Researcher: The target is a bacterial MSMEG_0570 family protein, or possibly one domain of it: MPEMTFTVRWPDGDVEHCYSPSLVVHDHLQVGHRYTVQDFVDRSTAALTIASERVRVRYGFACTSSAATQEQIRRSAAAHAPTDVVEVLRMHPPLPVEVTR

The starting binder is an antibody Fv: VH: QITLKESGPTLVKPTQTLTLTCTFSGFSSSISREEFSWIRQPPGKALEWLASITSRDNEYNNPSLKSRLTVTKDTSKNQVVLTMTNMDPVDTATYYCARDVEDGSTQPFIDVWGQGTLVTVSS VL: DIQMTQSPSSLSTSVGDRVTITCRASQGIDKELAWYQQKPGKAPKLLIYAASSLQSGVASRFSGSGSGTDFTFTISSLQPEDVATYFCQQNLVLPLTFGQGTKLEIK

Predicted structure:
């Protein structure tokens, strides 16, 4: 399964790198966008739940890295008000599908 | 332009071990986060998936061929290597390497195939 | 394992004709299906992924449809360069499995 990282800036300026076992995060977050802490937690949880299910279906393997990222985000979010702002700084790799000509 | 090229022996004897190398080249700088598959096609028959190696280097093998297959990545050479033990004449086929990609909405799918290499197993 | 059954095995039609090839999965695979074109002595080429998404650089006369177990691949107007073998592949679950192929020829 292709993997990605997404990097965010929390309301206090702290920068955090988050892992996903799937590129599905691109369906839920956008680089350069700002979200409330609550909305970011909701979006990231939704994306990582889908990622975990894709790993289970395809490989027959329970995905512990998705759960670890969800816990990482919940822990960081607890230090801030739900209405404070999180900014998505980077998502790597980007979403292109390459075609051989 | 992404390209894959299979290399290795074209003739092996029964019981020998086959080693095929897939060389990845193109716009991407490293295969370390890429997923690859090996597929074969016996003459006149359907394609058969052999194995995949994930972005985290986890290997998954076709159960019908388990214990005969090993797949590894050599990221310093941009190569994926298939080793297949105890070759038999029924293993005569064209062997392909392929890259698996994800578009964010689907499971991984193969977007690029190598040209293939015919391996004949004969005494 | 998910078996892929493709129909027809071969097809001979005229330039300009509409071509239809079908693929059936033995179990539901949502939209996790790809279509490939393979010309003799050449690498397979991805045409359609996710059942209906056209790969970049692929001619618009190619299309795909379906979800679940029944899938259709269409060439709206056959061209001489479309002579090839076409096959489907499910990518939902390992082991990855392929249709047996459809050999397309021009009369």
């Amino acid at each position: 399964m292709p993997e990605m990282t997404f990097t965010v800036r929390w309301p206090d300026g702290d920068v955090e790198h988050c892992y996903s076992p799937s590129l599905v995060v691109h369906d839920h977050l956008q680089v350069g966008h700002r979200y409330t802490v609550q909305d970011f937690v909701d979006r990231s949880t939704a994306a990582l739940t889908i990622a975990s299910e894709r790993v289970r279906v395809r490989y027959g393997f329970a995905c512990t890295s998705s759960a670890a990222t969800q816990e990482q985000i919940r822990r960081s979010a607890a230090a801030h008000a739900p209405t404070d702002v999180v900014e998505v700084l980077r998502m790597h790799p980007p979403l292109p599908v390459e075609v051989t000509r | 332009q992404i390209t894959l090229k299979e290399s290795g022996p074209t003739l092996v004897k029964p019981t020998q071990t086959l080693t095929l190398t897939c060389t990845f080249s193109g716009f991407s700088s490293s295969i370390s986060r890429e997923e690859f598959s090996w597929i074969r096609q016996p003459p006149g028959k359907a394609l058969e998936w052999l194995a995949s190696i994930t972005s985290r280097d986890n290997e998954y093998n076709n159960p019908s061929l388990k214990s005969r297959l090993t797949v590894t990545k050599d990221t310093s050479k941009n190569q994926v290597v298939l080793t297949m033990t105890n070759m038999d004449p029924v293993d005569t086929a064209t062997y392909y390497c392929a890259r698996d990609v994800e578009d964010g909405s689907t499971q991984p799918f193969i977007d690029v195939w190598g040209q293939g290499t015919l391996v004949t197993v004969s005494s | 394992d998910i078996q892929m059954t493709q129909s027809p095995s071969s097809l001979s039609t005229s330039v300009g004709d509409r071509v239809t090839i079908t693929c059936r999965a033995s179990q539901g695979i949502d939209k996790e299906l790809a279509w490939y074109q393979q010309k003799p002595g050449k690498a397979p080429k991805l045409l359609i992924y996710a059942a209906s998404s056209l790969q970049s650089g692929v001619a618009s006369r190619f299309s795909g449809s379906g979800s679940g177990t029944d899938f259709t691949f269409t060439i709206s107007s056959l061209q001489p360069e479309d002579v090839a073998t076409y096959f489907c592949q499910q990518n939902l679950v390992l082991p990855l499995t392929f249709g047996q192929g459809t050999k397309l020829e021009i009369k």

How does it sit on the target?

Modeller: All structures and binding changes here are computed predictions, not observations. Numbering is sequential along each chain, with HC and LC marking the binder's heavy and light chains.

Target R58 forms salt bridges with HC E35 and HC D100, and both CDR3 loops gather around it. HC E102 pairs with target R54, while CDR-H2 lies against the target's N-terminus and Y59.

Researcher: The first trial combines HC R56E and HC D103M. Is that predicted to bind more strongly than the start, or more weakly?

Modeller: Neither; it comes out about equal. HC E56 trades a salt bridge with target E3 for a like-charge approach, but adds a hydrogen bond to target S65. HC M103 settles against target P96. The gains and losses may cancel, and neither substitution is kept.

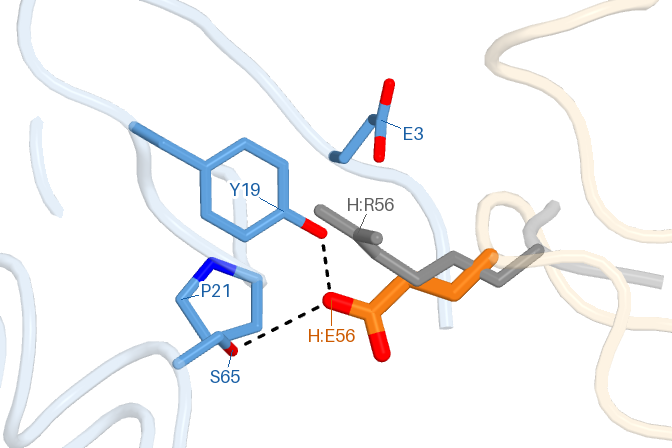
HC R56E near target E3, Y19, P21 and S65, with the old side chain gray, the new one orange and target residues blue. Throughout, dashed lines are the polar contacts of just the one model drawn; some don't hold up in repeat predictions, and the text doesn't count them.

Researcher: Do HC N58R and HC D111T make it a weaker binder?

Modeller: No, a stronger one by prediction. HC D111 only grazes the target, whereas threonine hydrogen-bonds to target E98, which also gains a salt bridge from HC R99. Removing a negative charge plausibly lets that glutamate approach. HC R58 brushes target M1 and F61, where asparagine has no stable contact. The credit cannot be divided, and both substitutions enter the best design so far.

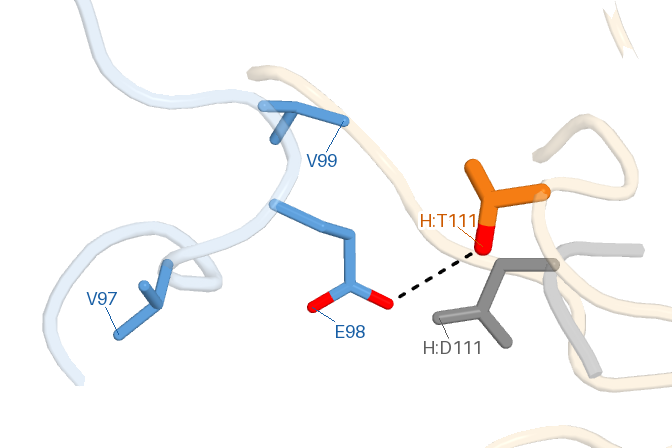
HC D111T beside target V97, E98 and V99.

Researcher: Does HC R33G with LC V93I enhance binding?

Modeller: No, predicted binding is essentially unaltered, so neither stays. HC R33 now only skims the target, so glycine probably has little to lose. Isoleucine shifts the contact of LC position 93 from target R58 to V57.

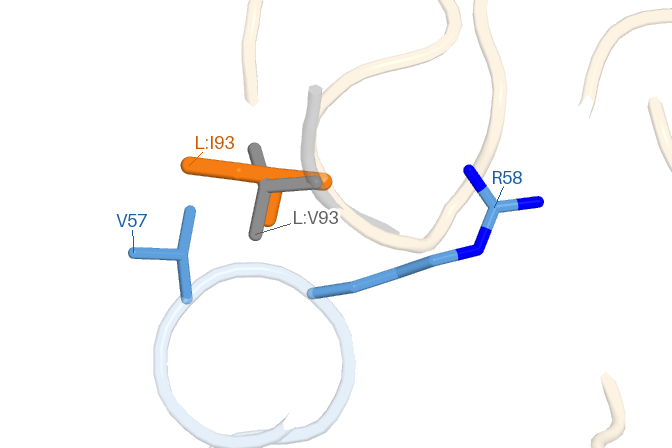
LC V93I beside target V57 and R58.

Researcher: Is HC G104I with LC L96Q expected to keep, gain or lose binding?

Modeller: Likely to keep it. HC I104 retains glycine's backbone hydrogen bond to target R54 and adds packing against target H26, D27 and L95, perhaps offset by the lost bridge between HC R99 and target E98. LC position 96 remains marginal to target R58. The pair is not adopted.

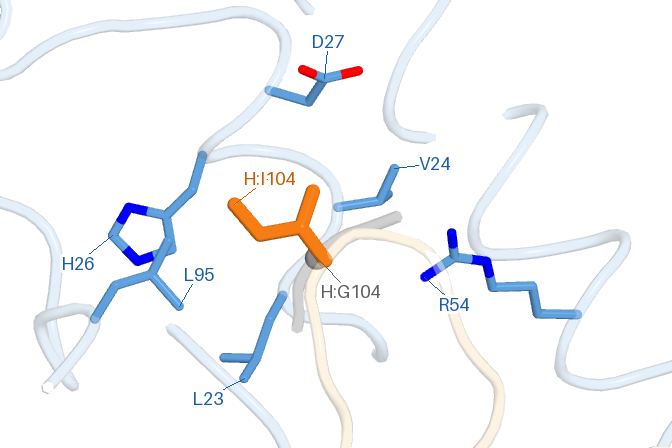
HC G104I among target L23, H26, D27, R54 and L95.

Researcher: Which describes HC R56Y with HC T106E: stronger than the best design so far, or weaker?

Modeller: Far weaker in the prediction, with no reliable placement on the target. Tyrosine cannot reproduce the arginine's salt bridge to target E3, and HC T106E adds charge where threonine lightly touches target R54. Since an earlier variant tolerates losing that bridge, the cause is uncertain.

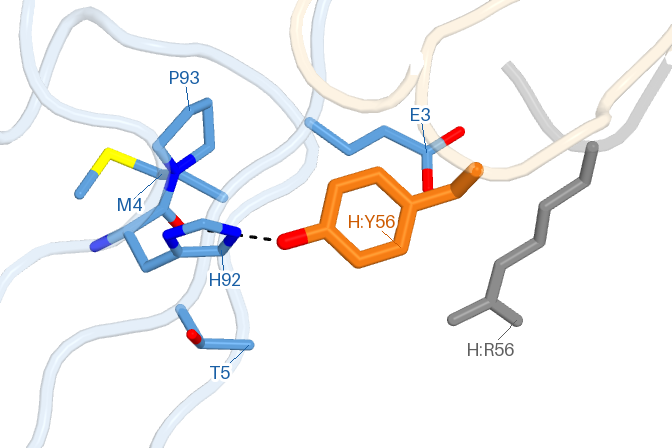
HC R56Y with target E3, M4, T5, H92 and P93.

Researcher: Does LC L92Y weaken binding?

Modeller: No, modelled binding is about unchanged. Leucine and tyrosine both rest against target V57, and the ring finds no further partner. HC E35 loses its bridge to target R58 without evident net cost. Leucine stays.

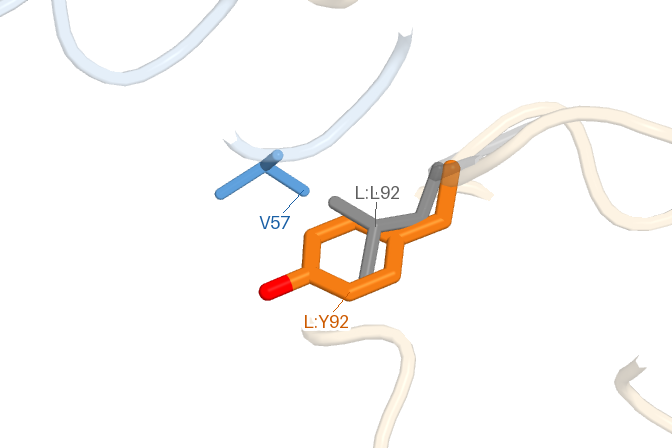
LC L92Y beside target V57.

Researcher: Does HC T111V improve binding?

Modeller: No, it sharply reduces predicted binding, and the complex has no dependable pose. Valine is about threonine's size but lacks the hydroxyl that can hydrogen-bond to target E98. That suggests polarity matters here, beyond merely removing the original aspartate's charge.

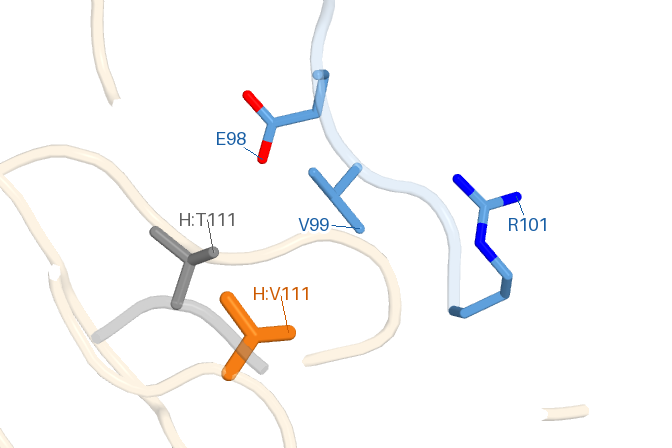
HC T111V with target E98, V99 and R101.

Researcher: Should I expect HC G104W to keep, gain or lose binding?

Modeller: It is likely to lose binding. Tryptophan keeps the backbone bond to target R54 and adds contacts with target L23, D27 and L95, but HC R99 loses target E98 and HC V101 loses target P96. The isoleucine variant shares those losses without a penalty, so they are not the whole explanation; the greater bulk may strain the loop.

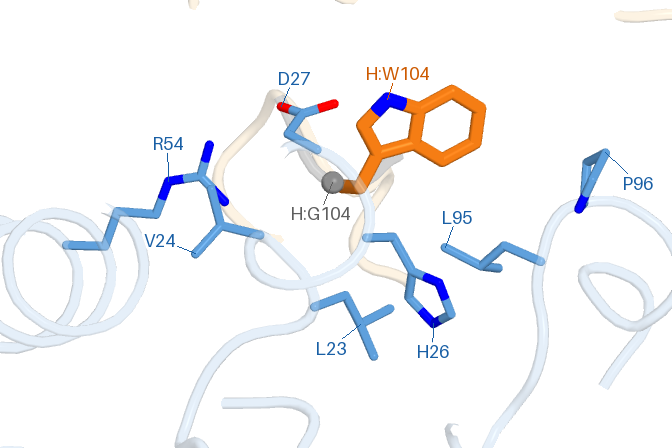
HC G104W among target L23, D27, R54, L95 and P96.

Researcher: Is the HC R58D variant a stronger binder or a weaker one?

Modeller: A much weaker one is predicted, with no trustworthy pose. The arginine's faint contacts with target M1 and F61 do not explain so large a drop, though the charge reversal may be unfavorable.

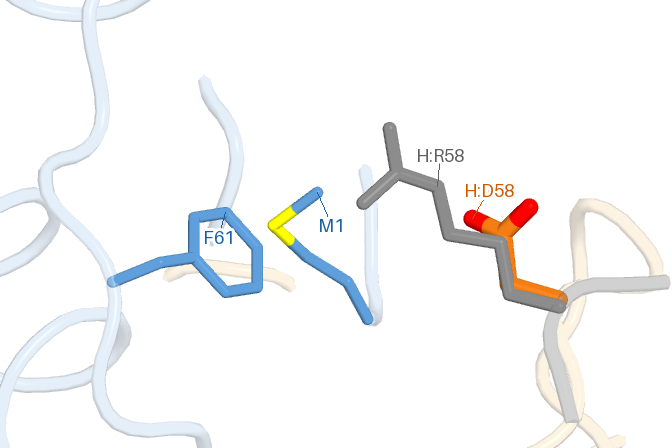
HC R58D, laid onto the earlier design's pose, near target M1 and F61.

Researcher: Do HC R99F and LC L96Y weaken the binder?

Modeller: Yes, greatly, according to the prediction. LC Y96 hydrogen-bonds and packs with target R58, which leucine scarcely reaches, but HC F99 gives up the salt bridge to target E98 and holds nothing instead. Either substitution could be responsible, since a new contact need not be a favorable one.

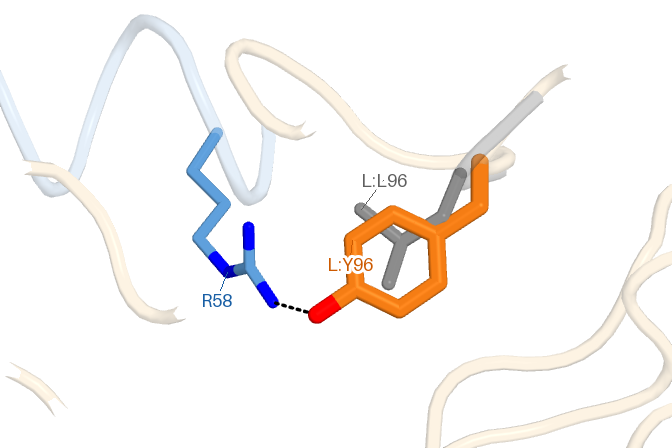
LC L96Y beside target R58.

Researcher: Does HC E102M enhance binding?

Modeller: No, computed binding falls steeply, and the pose becomes uncertain. The glutamate bridges to target R54 and hydrogen-bonds to target S22 and the backbone of target L23. Methionine has similar reach but no carboxylate, so it presumably cannot sustain that network.

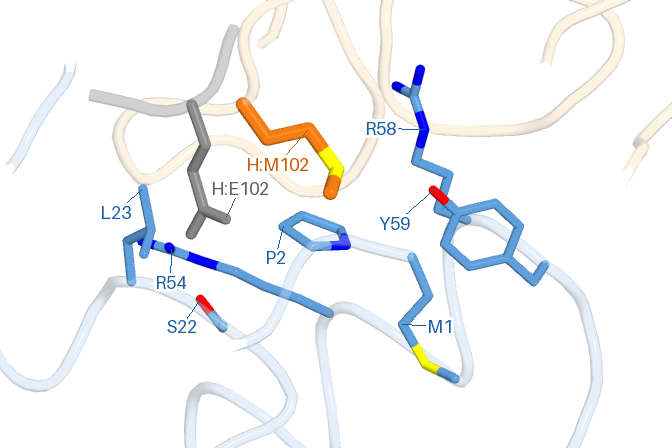
HC E102M, laid onto the earlier design's pose, near target P2, S22, L23 and R54.

Researcher: Is HC Y60F expected to keep, gain or lose binding?

Modeller: Likely to gain, and it joins the best design so far. Tyrosine lies against target Y59, while phenylalanine reaches both target Y59 and F61. Nearby, HC T54 now packs against target Y59, and HC R58 against target F61. Dropping the hydroxyl seems to let the loop fit this aromatic patch more closely.

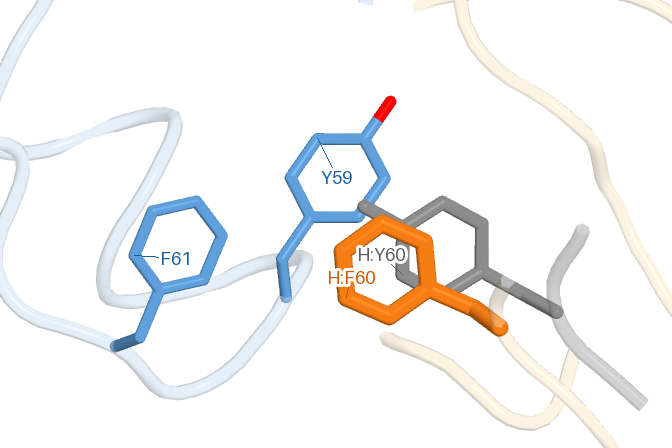
HC Y60F beside target Y59 and F61.

Researcher: Which better describes HC R33N, stronger or weaker?

Modeller: Stronger, as modelled, so it is carried forward too. In this background, both arginine and asparagine hydrogen-bond to the backbone of target E3, but asparagine also nestles against target P2. A compact polar side chain may suit the target's N-terminus, offering contacts that glycine cannot.

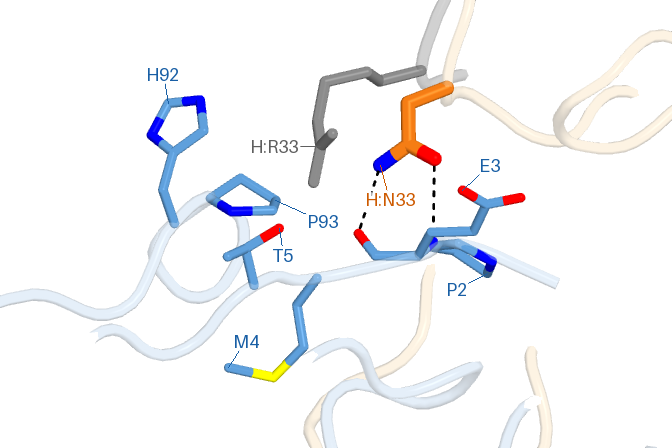
HC R33N near target P2, E3, M4, H92 and P93.

Researcher: Does HC F60W make a weaker binder?

Modeller: Yes, it is predicted to be far weaker. Tryptophan still touches target Y59 and F61, while HC N33 loses target P2. That small change hardly accounts for the drop; the larger ring may simply fit poorly.

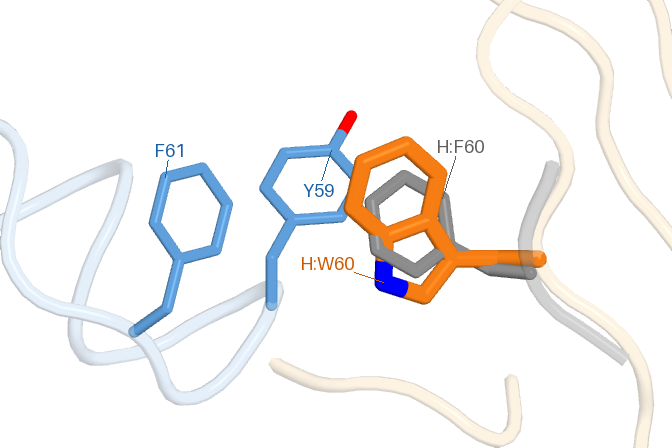
HC F60W beside target Y59 and F61.

Researcher: Does HC E102L strengthen binding?

Modeller: No, it greatly reduces expected binding. Leucine preserves packing with target P2 and L23 but loses glutamate's hydrogen bonds and its bridge to target R54. Bridges to target R58 and E98 also disappear. Together with the methionine trial, this suggests hydrophobic contact cannot replace the carboxylate.

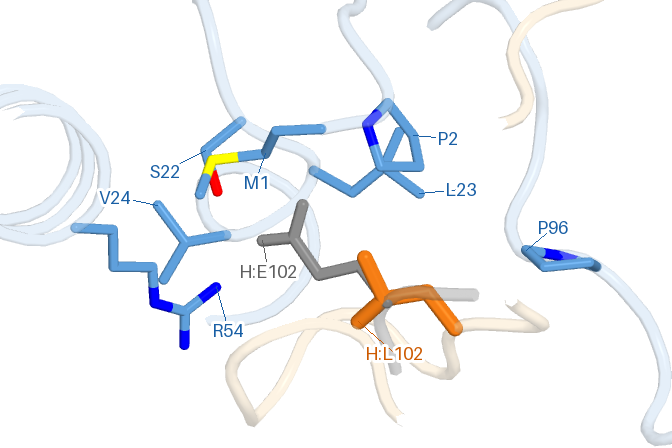
HC E102L among target P2, S22, L23 and R54.

Researcher: Would HC R58Y with LC V93E keep, gain or lose binding?

Modeller: It is predicted to lose binding. HC R58 by now leans on target F61, whereas tyrosine finds no lasting partner. LC E93 only brushes target V57 and R58, giving up valine's packing despite the nearby positive charge. Contacts with target P2 and E3 also fall away, and either substitution may contribute.

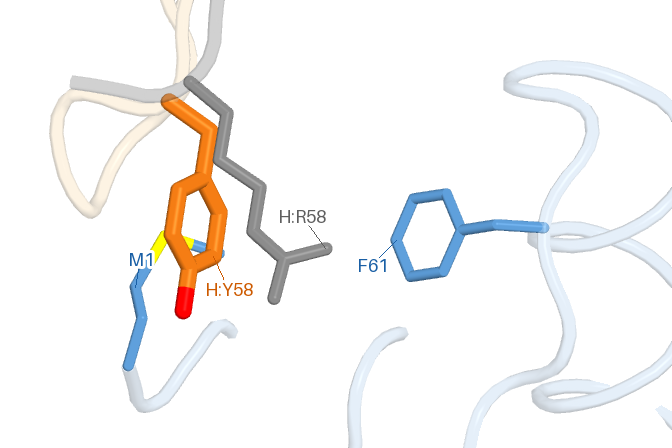
HC R58Y near target M1 and F61.

Researcher: Is HC Q107E with LC Q55H stronger or weaker than the best design so far?

Modeller: Much weaker by prediction. HC E107 gains a salt bridge to target R54 but loses glutamine's hydrogen bond to that residue's backbone and its packing against target R58. An amide can donate a hydrogen bond, which a carboxylate cannot. LC H55 also loses a glutamine hydrogen bond, to the backbone of target E98, so the cause may lie in either chain.

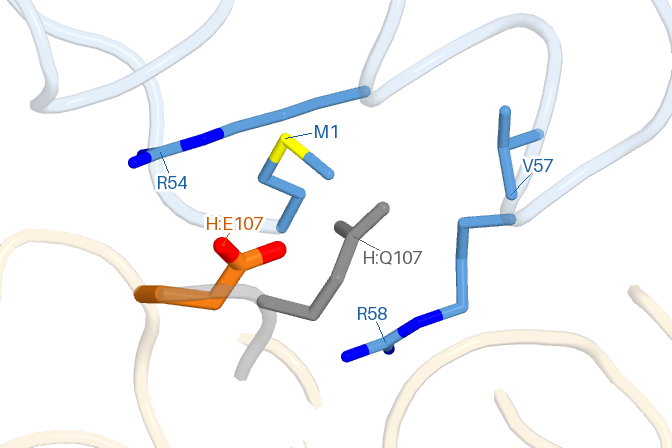
HC Q107E near target M1, R54, V57 and R58.

Researcher: Does HC R99Q weaken binding?

Modeller: Yes, modelled binding is far weaker. The shorter, neutral glutamine loses the bridge to target E98 and makes no stable contact, and contacts with target P2, E3 and P96 also go. The HC G104I variant tolerates losing this bridge, so the arginine may also help organize the loop.

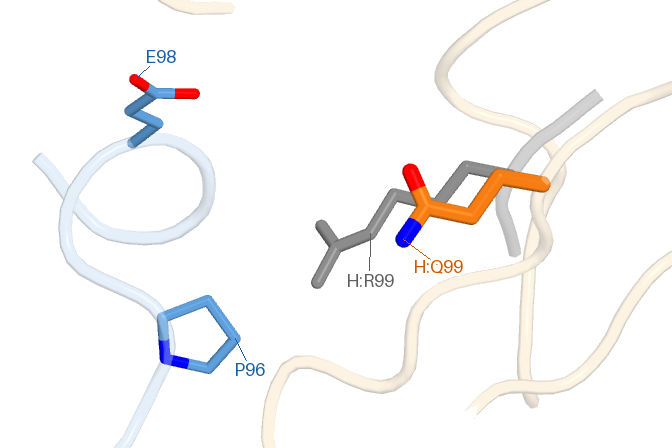
HC R99Q near target P96 and E98.

Researcher: Which design is best overall?

Modeller: The one carrying HC R33N, N58R, Y60F and D111T, which has a confidently modelled interface and is predicted to bind far better than the start: VH: QITLKESGPTLVKPTQTLTLTCTFSGFSSSISNEEFSWIRQPPGKALEWLASITSRDREFNNPSLKSRLTVTKDTSKNQVVLTMTNMDPVDTATYYCARDVEDGSTQPFITVWGQGTLVTVSS VL: DIQMTQSPSSLSTSVGDRVTITCRASQGIDKELAWYQQKPGKAPKLLIYAASSLQSGVASRFSGSGSGTDFTFTISSLQPEDVATYFCQQNLVLPLTFGQGTKLEIK

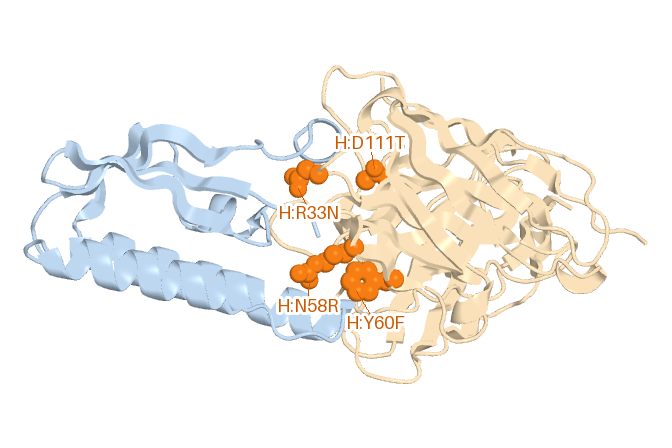
The final complex, with the target pale blue, the binder pale orange and side chains that differ from the start as orange spheres.

Researcher: What does this target want from a binder?

Modeller: The predictions favor well-placed polar partners: glutamate at HC 102 for target S22, L23 and R54, and arginine at HC 99 with threonine at HC 111 for target E98. Target R58 stays held by HC E35, HC D100 and both CDR3 loops. The target's Y59 and F61 suit phenylalanine at HC 60, probably helped by arginine at HC 58, while its N-terminus suits asparagine at HC 33. The glutamines at HC 107 and LC 55 appear worth keeping, though they are only tested together.

The predictions argue against hydrophobic replacements at HC 102 or 111, a neutral residue at HC 99, aspartate at HC 58, and tryptophan at HC 60 or 104. Larger side chains at LC 92 and 93 show no predicted benefit, so matching chemistry and fit appear to count for more than added bulk.